User: The target is the glycine cleavage H-protein from Lactobacillaceae: MDNEMSYFWQEKLANGHTRIGLNDTGRQETGDIAFIDFPDNLKRLQIGQTLLSLESDKTVLELPAPITGELVQINPRLKTHPADLNSSDPAKNWIAEVK

The starting antibody Fv, numbered sequentially along each chain, is: VH: QVQLTESGPGLVAPSQSLSITCTVSGFSLAGSTMHWVRQPPGKGLEWLVVISPRDKELYNSALKSRLSISKDNSKSQVFLKMNSLQTDDTAMYYCARLMPPHYWGQGTTLTVSS VL: DIELTQSPATLSVTPGDSVSLSCRASQSVYIFLHWYQQKSHESPRLLIKYASTLESGIPSRFSGSGSGTDFTLSINSVETEDFGMYFCQQVVYHPGTFGGGTKLEIK

Backbone model:
């Protein structure tokens, strides 16, 4: 139960919000990401429900949300710069912020 | 309201080609990954092909030489073509969006018979 | 290609029994495994997504577990409407493959 849901890093921000992004395992398993999309009208994350879909050199994959919370924002660069998810820099590879 | 509707020829002779259309409504086809899956009578599900929003096409390797997929986003349609039909291609053919919540069409039956 | 092996092929039970259905992948699919129910003449119905997440509207007597290569669908106290076919599907590698199915039938 504590293994596959660890594709993501999580960080509690000073304002109490939580950010999530891909960790090293998630980046290795997804490959070079060329396209990202989010469910229509996404307003709230629910643990285990689909967070996003992606297309990479390896696969077409849907990733589940690792946490439950009200969506504050999606990383605004991801739809136009999906390769940011492949970066090891958390300022680039973050996906969503929730409260 | 989401709807997926498959339409095809129903009955086809061996060695001919199949063309099936899936018409979608209630979601954006352009942003969706779409699948074709078939089910021979009394048997399990066999995945055929996927097309991604960036038109990446991935095929069942056993059938790759006979399959093609395409789409027309402006008509909200996905197309499956299969060449060199044999009697064991007789099946229910489904189009599907396999991102939860999943959406499956009702399917269309293809019978390949001489 | 990833093979999914479902066992048993047929499971005969009496309503009220609790059962477990197995799906084994030929290589790790992590948590990217879904379970479907299919009744005669119907499209597949998603039950469990991502190995263990219950789909909305599915009764809580259904549950899923496992990761990697070994997955289990459990039905606690089978009801008469539960008889039918059950399929697993891996959705991480292409071609996205289905298992051969387990038929749940009345004893």
């Amino acid at each position: 139960m504590d293994n596959e849901m660890s594709y993501f890093w999580q960080e509690k921000l000073a304002n109490g919000h939580t950010r999530i992004g891909l960790n090293d395992t998630g980046r290795q398993e997804t490959g070079d990401i060329a396209f990202i999309d989010f469910p229509d009208n996404l307003k709230r994350l629910q643990i285990g429900q689909t967070l996003l879909s992606l297309e990479s050199d390896k696969t077409v994959l849907e990733l589940p949300a690792p946490i439950t919370g009200e969506l504050v924002q999606i990383n605004p660069r991801l739809k136009t710069h999906p390769a940011d998810l492949n970066s090891s820099d958390p300022a680039k590879n973050w996906i969503a912020e929730v409260k | 309201q989401v709807q997926l509707t498959e339409s095809g020829p129903g009955l086809v002779a061996p060695s001919q080609s199949l063309s099936i259309t899936c018409t979608v409504s209630g979601f954006s086809l352009a942003g969706s990954t779409m699948h074709w899956v078939r089910q021979p009578p009394g048997k399990g599900l066999e995945w055929l092909v996927v097309i991604s929003p960036r038109d990446k096409e991935l095929y069942n390797s056993a059938l790759k030489s006979r399959l093609s997929i395409s789409k027309d986003n402006s008509k909200s349609q996905v197309f499956l073509k299969m060449n060199s039909l044999q009697t064991d291609d007789t099946a229910m053919y489904y189009c599907a969006r396999l991102m939860p919540p999943h959406y499956w069409g009702q399917g269309t039956t293809l019978t390949v018979s001489s | 290609d990833i093979e999914l092996t479902q066992s048993p092929a047929t499971l005969s039970v009496t309503p009220g029994d609790s059962v477990s259905l197995s799906c084994r992948a030929s290589q790790s699919v992590y948590i990217f495994l879904h379970w479907y129910q299919q009744k005669s003449h119907e499209s597949p119905r998603l039950l469990i997504k991502y190995a263990s997440t219950l789909e909305s509207g599915i009764p809580s007597r259904f549950s899923g577990s496992g990761s990697g290569t070994d997955f289990t669908l459990s039905i606690n106290s089978v009801e008469t409407e539960d008889f039918g076919m059950y399929f697993c599907q891996q959705v991480v590698y292409h071609p996205g493959t289905f298992g051969g199915g387990t038929k749940l039938e009345i004893k």

Reply: Every structure and outcome here is a computed prediction, with no experiment to confirm it.

User: What does heavy-chain Ser52 to Tyr do?

Reply: Ser52, in CDR-H2, hydrogen bonds to target Glu55. The variant is predicted to bind worse than the start and is set aside. No reliable pose emerges, so it is only a guess that the ring crowds a site suited to a small side chain.

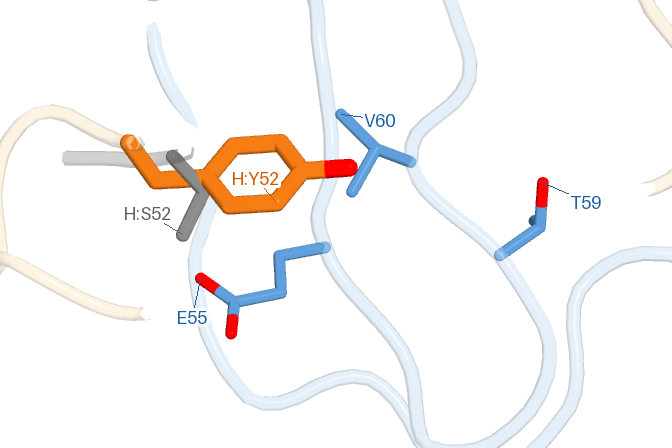
Heavy-chain Ser52 to Tyr is overlaid on the earlier pose, with the old side chain gray, the new one orange, and target Glu55, Thr59 and Val60 blue. Here and below, any dashes link polar atoms that lie close in one sampled model; the text counts only contacts that most of the models share.

User: What about heavy-chain Leu58 to Phe?

Reply: Leu58, also in CDR-H2, only grazes target Val60. This variant is predicted to bind far better and becomes the running best. Phe58 lies against target Lys58, Thr59 and Val60. Its broad ring probably covers that patch more fully, outweighing lost light-chain contacts with target Pro64 and Thr59.

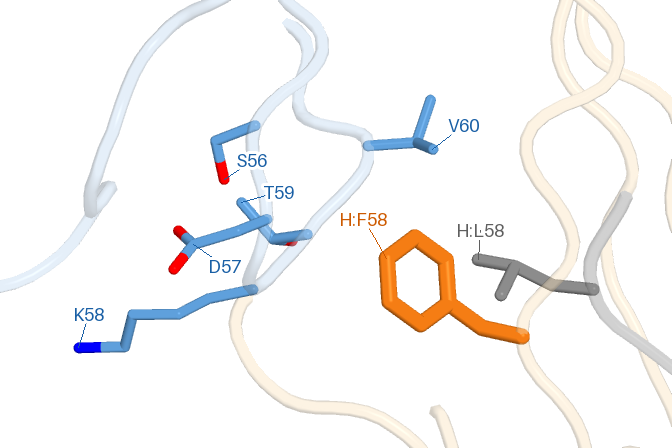
Heavy-chain Leu58 to Phe is shown beside target Ser56 through Val60.

User: And light-chain Tyr30 to Arg?

Reply: In CDR-L1, Tyr30 rests against target Met5, Tyr7, Thr25 and Glu29, hydrogen bonding to the last. The variant is predicted to bind worse, so Tyr stays. Arg still touches Met5 and Tyr7 and forms a salt bridge with Glu29, but that apparently cannot replace the ring's wider packing.

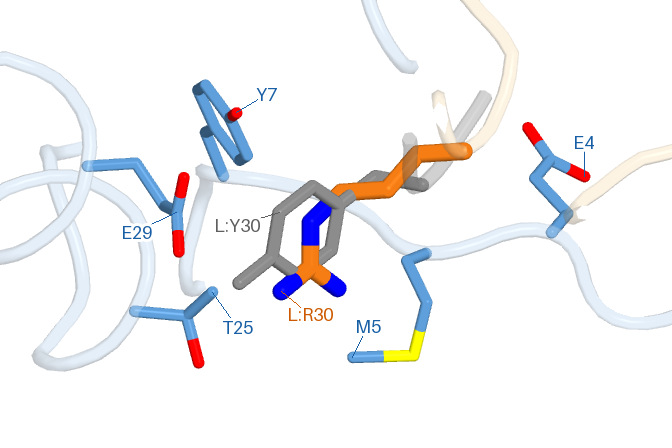
Light-chain Tyr30 to Arg is shown with target Met5, Tyr7, Thr25 and Glu29.

User: How does light-chain His94 to Asn fare?

Reply: His94, in CDR-L3, touches target Thr59 and hydrogen bonds to it and to the Val60 backbone. Predicted binding is about the same, and His stays. Asn bonds to the backbone of target Lys58 instead, perhaps a roughly even trade.

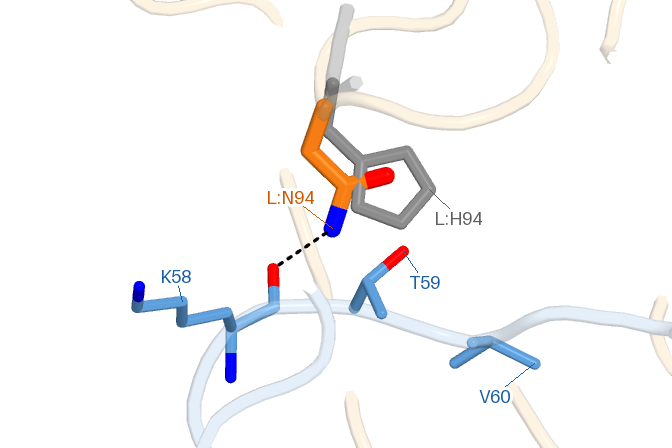
Light-chain His94 to Asn appears beside target Lys58, Thr59 and Val60.

User: What happens with light-chain Val92 to Lys?

Reply: Val92, in CDR-L3, lightly brushes target Tyr7, Thr59 and Leu61. With Lys, the antibody is predicted to bind far worse, and the mutation is dropped. Lys forms a salt bridge with target Glu29, while light-chain Tyr30 loses its packing against target Thr25 and Glu29. The long side chain may displace a more useful neighbor.

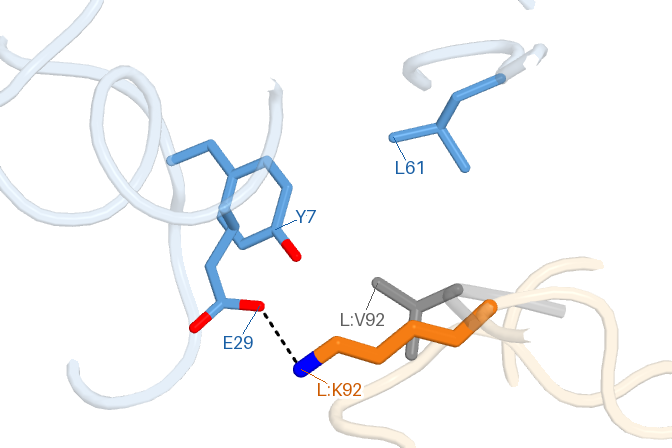
Light-chain Val92 to Lys is shown with target Tyr7, Glu29 and Leu61.

User: And light-chain Tyr50 to Lys?

Reply: Tyr50, in CDR-L2, hydrogen bonds to the backbone of target Glu62 and leans on Pro64. The variant is predicted to bind far worse and is discarded. Its pose is too uncertain to read contacts from, though losing the ring against proline is a plausible cause.

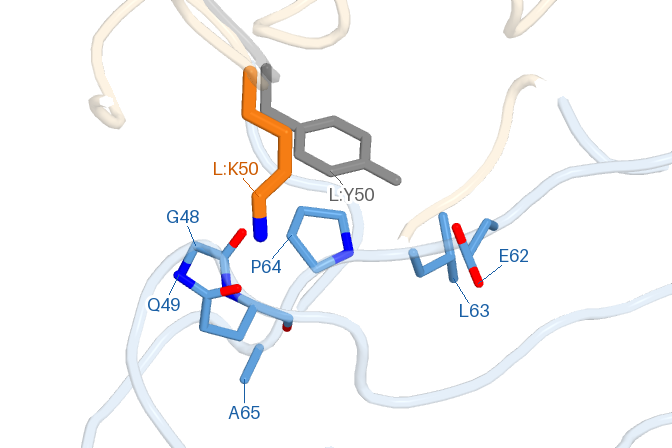
Light-chain Tyr50 to Lys is overlaid on the earlier pose near target Glu62, Leu63 and Pro64.

User: What about light-chain Phe32 to Tyr?

Reply: Phe32, in CDR-L1, sits against target Tyr7, Leu61 and Leu63. The variant is predicted to bind about as well, and Phe remains. Tyr exchanges the Leu61 contact for target Pro64, suggesting that either ring suits this hydrophobic patch.

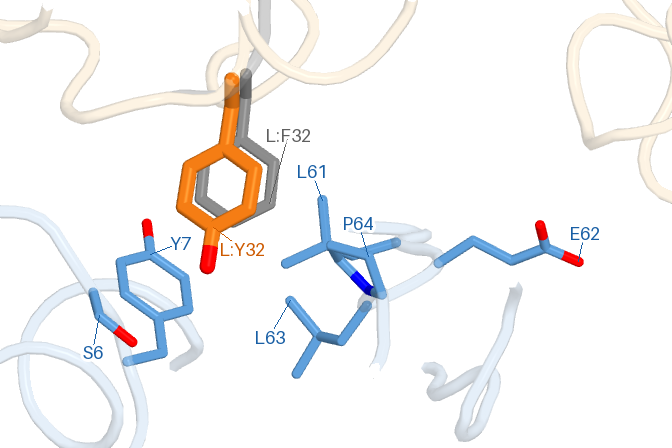
Light-chain Phe32 to Tyr appears with target Tyr7, Leu61, Leu63 and Pro64.

User: What does heavy-chain Pro100 to Ser do?

Reply: Pro100, in CDR-H3, scarcely reaches target Thr50 and Glu62. The variant is predicted to bind better, so Ser100 joins Phe58 in the running best. Serine hydrogen bonds to Glu62 through both backbone and side chain, and probably helps because proline has neither an amide hydrogen nor a hydroxyl to offer. Light-chain Tyr50 also gains packing and a hydrogen bond with Glu62, and heavy-chain Arg54 gains a salt bridge with target Asp37.

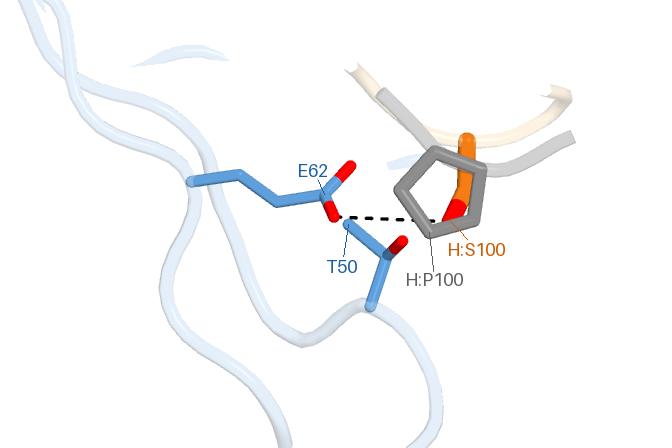
Heavy-chain Pro100 to Ser is shown beside target Thr50 and Glu62.

User: How about light-chain Val92 to Thr?

Reply: Val92 still just skims target Tyr7, Thr59 and Leu61. Predicted binding hardly changes, so Val stays. Thr brushes Tyr7 and Thr59, and its similar size probably makes it tolerable, although light-chain His94 loses its bond to the target Val60 backbone.

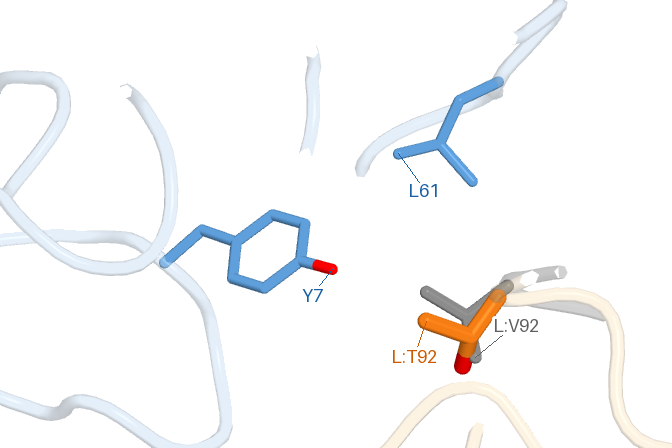
Light-chain Val92 to Thr appears with target Tyr7 and Leu61.

User: And heavy-chain Pro53 to Glu?

Reply: Pro53, in CDR-H2, has only marginal contact with target Glu55. The variant is predicted to bind similarly and is not kept. The new Glu meets target Phe35 but sits near the like-charged Asp37. Heavy-chain Arg54 gains a bond to the target Ala34 backbone while losing salt bridges with Asp37 and Glu55, so gains and losses may cancel.

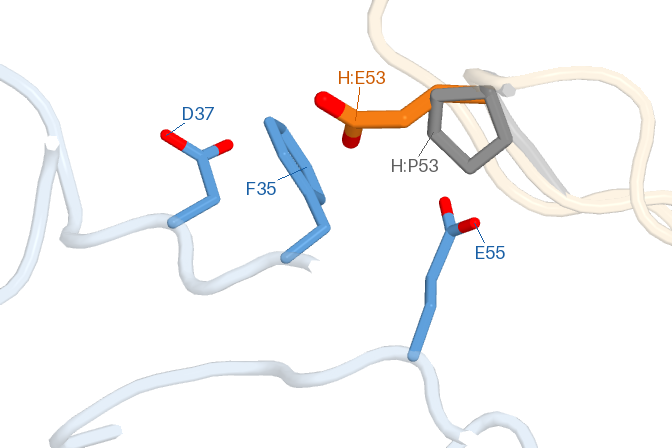
Heavy-chain Pro53 to Glu is shown with target Phe35, Asp37 and Glu55.

User: What comes of light-chain Tyr50 to Leu?

Reply: Tyr50 now contacts target Glu62 and Pro64, hydrogen bonding to the glutamate's backbone and side chain. This variant is predicted to bind far worse, so Tyr remains. Leu keeps only the Pro64 contact, suggesting that a branched aliphatic group cannot span both residues as a flat ring does.

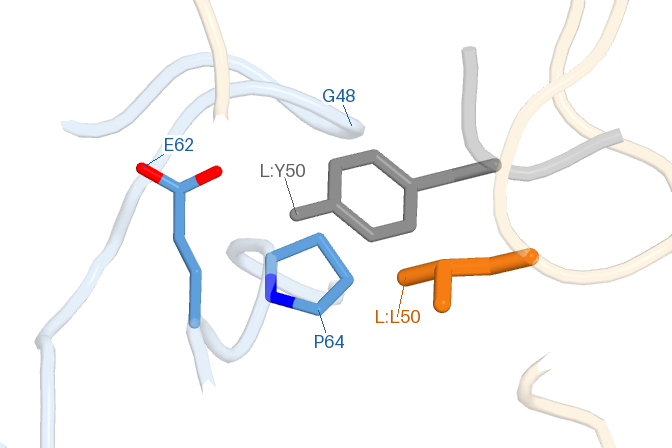
Light-chain Tyr50 to Leu appears beside target Gly48, Glu62 and Pro64.

User: What about light-chain Tyr93 to Glu?

Reply: Tyr93, in CDR-L3, touches and hydrogen bonds to target Glu29. Predicted binding stays about level, and Tyr is retained. The new Glu makes no lasting target contact, and heavy-chain Met99 loses its packing along target Val60 to Glu62. The contacts do not explain why these losses cost so little.

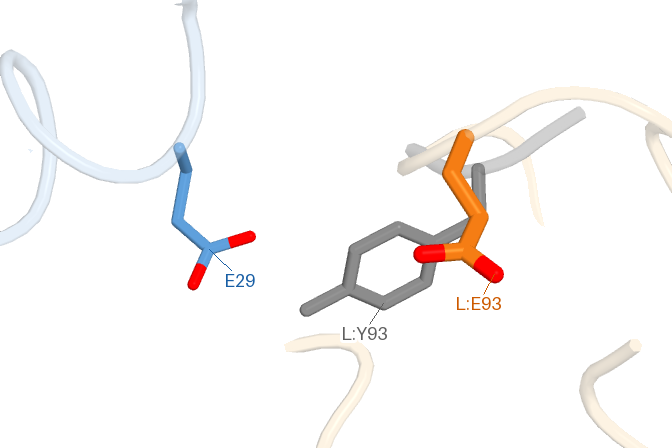
Light-chain Tyr93 to Glu is shown with target Glu29.

User: And light-chain Tyr30 to Gln?

Reply: Tyr30 still covers target Met5, Tyr7, Thr25 and Glu29, with a hydrogen bond to Glu29. The Gln variant is predicted to bind worse and is dropped. It touches only Met5 and Tyr7, so, as with Arg, reduced packing against the target helix is the likely cost.

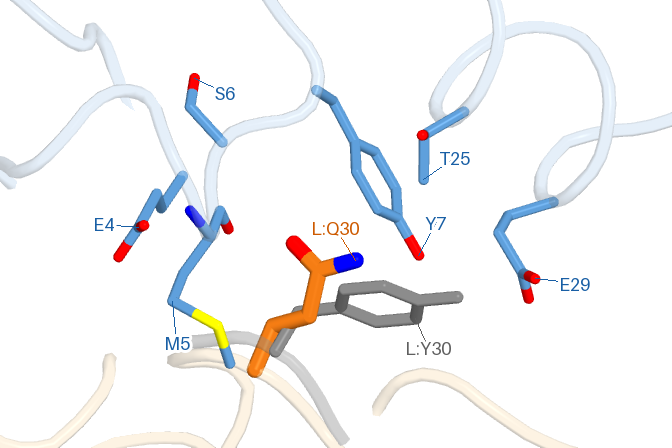
Light-chain Tyr30 to Gln appears with target Met5, Tyr7, Thr25 and Glu29.

User: How does light-chain Ile31 to Met fare?

Reply: Ile31, in CDR-L1, touches target Met5, and their backbones share a hydrogen bond. The variant is predicted to bind about equally well, leaving Ile in place. Met keeps both interactions and also reaches target Ser6 and Pro64. Those additions may be offset by the cost of ordering a flexible side chain.

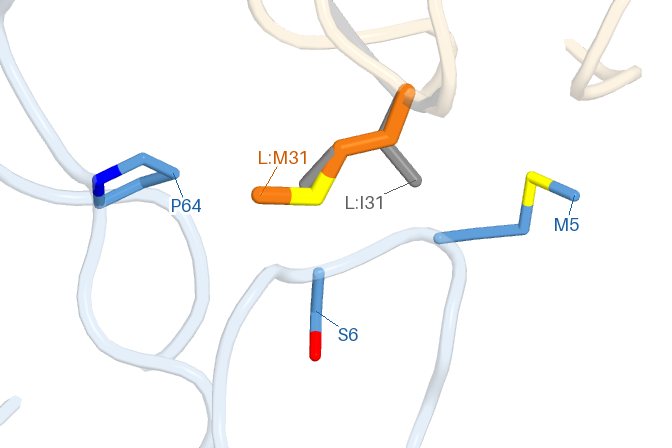
Light-chain Ile31 to Met is shown beside target Met5, Ser6 and Pro64.

User: What does light-chain Tyr50 to His do?

Reply: Tyr50 lies across target Glu62 and Pro64 and hydrogen bonds to Glu62. Predicted binding is essentially unchanged, and Tyr stays. His loses the hydrogen bonds but still rests against both residues, which suggests that the ring's packing matters more than the hydroxyl.

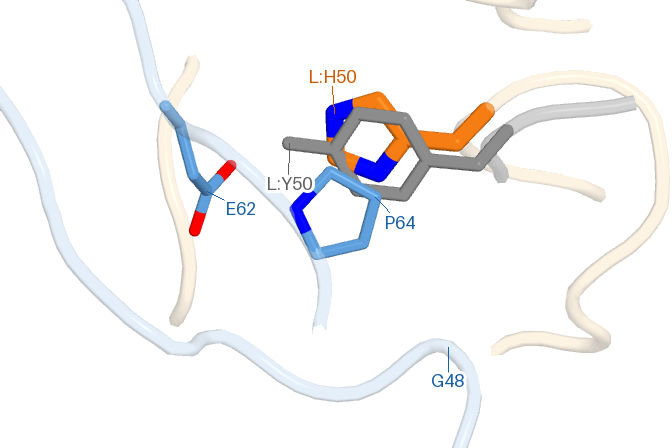
Light-chain Tyr50 to His appears with target Gly48, Glu62 and Pro64.

User: What about light-chain Tyr50 to Lys with heavy-chain Ser100 present?

Reply: Here Tyr50 touches target Pro64 and engages Glu62 more fully than before Ser100. The variant is again predicted to bind far worse and is discarded. It yields no dependable pose, but a positive charge near Glu62 seems a poor substitute for a ring.

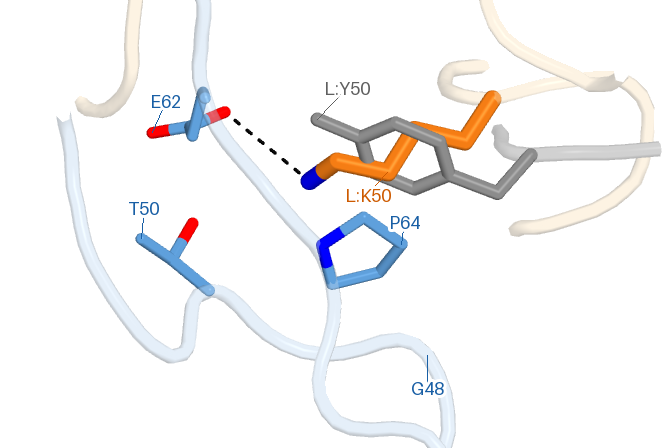
Light-chain Tyr50 to Lys is overlaid on the earlier pose near target Thr50, Glu62 and Pro64.

User: And light-chain Tyr30 to Phe?

Reply: Tyr30 contacts target Met5, Tyr7, Thr25 and Glu29 and hydrogen bonds to Glu29. The variant is predicted to bind about the same, so the running best stands. Phe keeps that packing without the hydrogen bond, again pointing to the ring as the useful part.

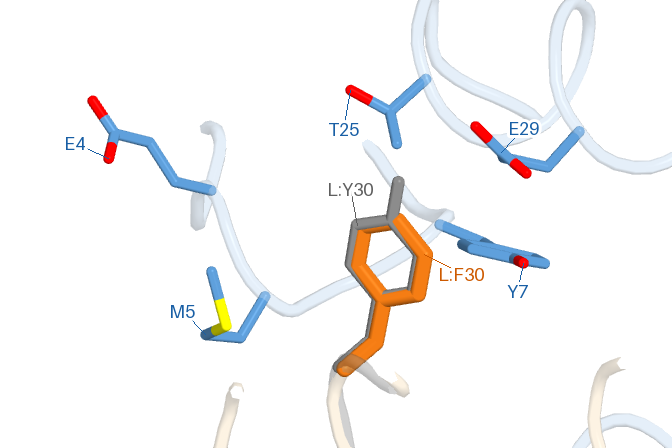
Light-chain Tyr30 to Phe is shown with target Met5, Tyr7, Thr25 and Glu29.

User: Which design is best overall?

Reply: The one combining heavy-chain Leu58 to Phe and Pro100 to Ser has a confidently modelled interface and is predicted to bind far better than the start: VH: QVQLTESGPGLVAPSQSLSITCTVSGFSLAGSTMHWVRQPPGKGLEWLVVISPRDKEFYNSALKSRLSISKDNSKSQVFLKMNSLQTDDTAMYYCARLMSPHYWGQGTTLTVSS VL: DIELTQSPATLSVTPGDSVSLSCRASQSVYIFLHWYQQKSHESPRLLIKYASTLESGIPSRFSGSGSGTDFTLSINSVETEDFGMYFCQQVVYHPGTFGGGTKLEIK

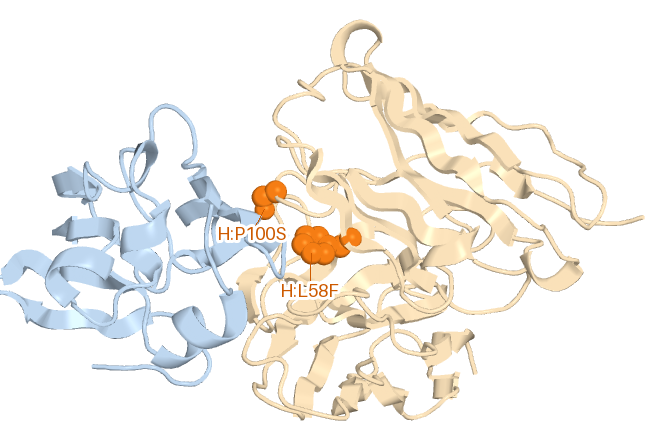
The whole final complex shows the target in pale blue and the binder in pale orange, with heavy-chain Phe58 and Ser100 as orange spheres.

User: What does this target want from a binder?

Reply: The predictions favor aromatic rings at heavy-chain position 58, over target Asp57 to Val60; at light-chain 30, against target Met5, Tyr7, Thr25 and Glu29; and at light-chain 50, across target Glu62 and Pro64. Phe can replace light-chain Tyr30, His can replace light-chain Tyr50, and either Phe or Tyr serves at light-chain 32.

They also favor small hydrogen-bond donors facing the target's acids, with heavy-chain Ser100 at Glu62 and Ser52 at Glu55. Heavy-chain Arg54 adds salt bridges, though these appear replaceable, and heavy-chain 53 and light-chain 31, 93 and 94 tolerate the mutations tried.

The predictions argue against Tyr at heavy-chain 52, Lys in place of compact Val or Thr at light-chain 92, and removing the ring at light-chain 30 or 50. Even on this acidic surface, they favor keeping aromatic packing over trading it for a salt bridge.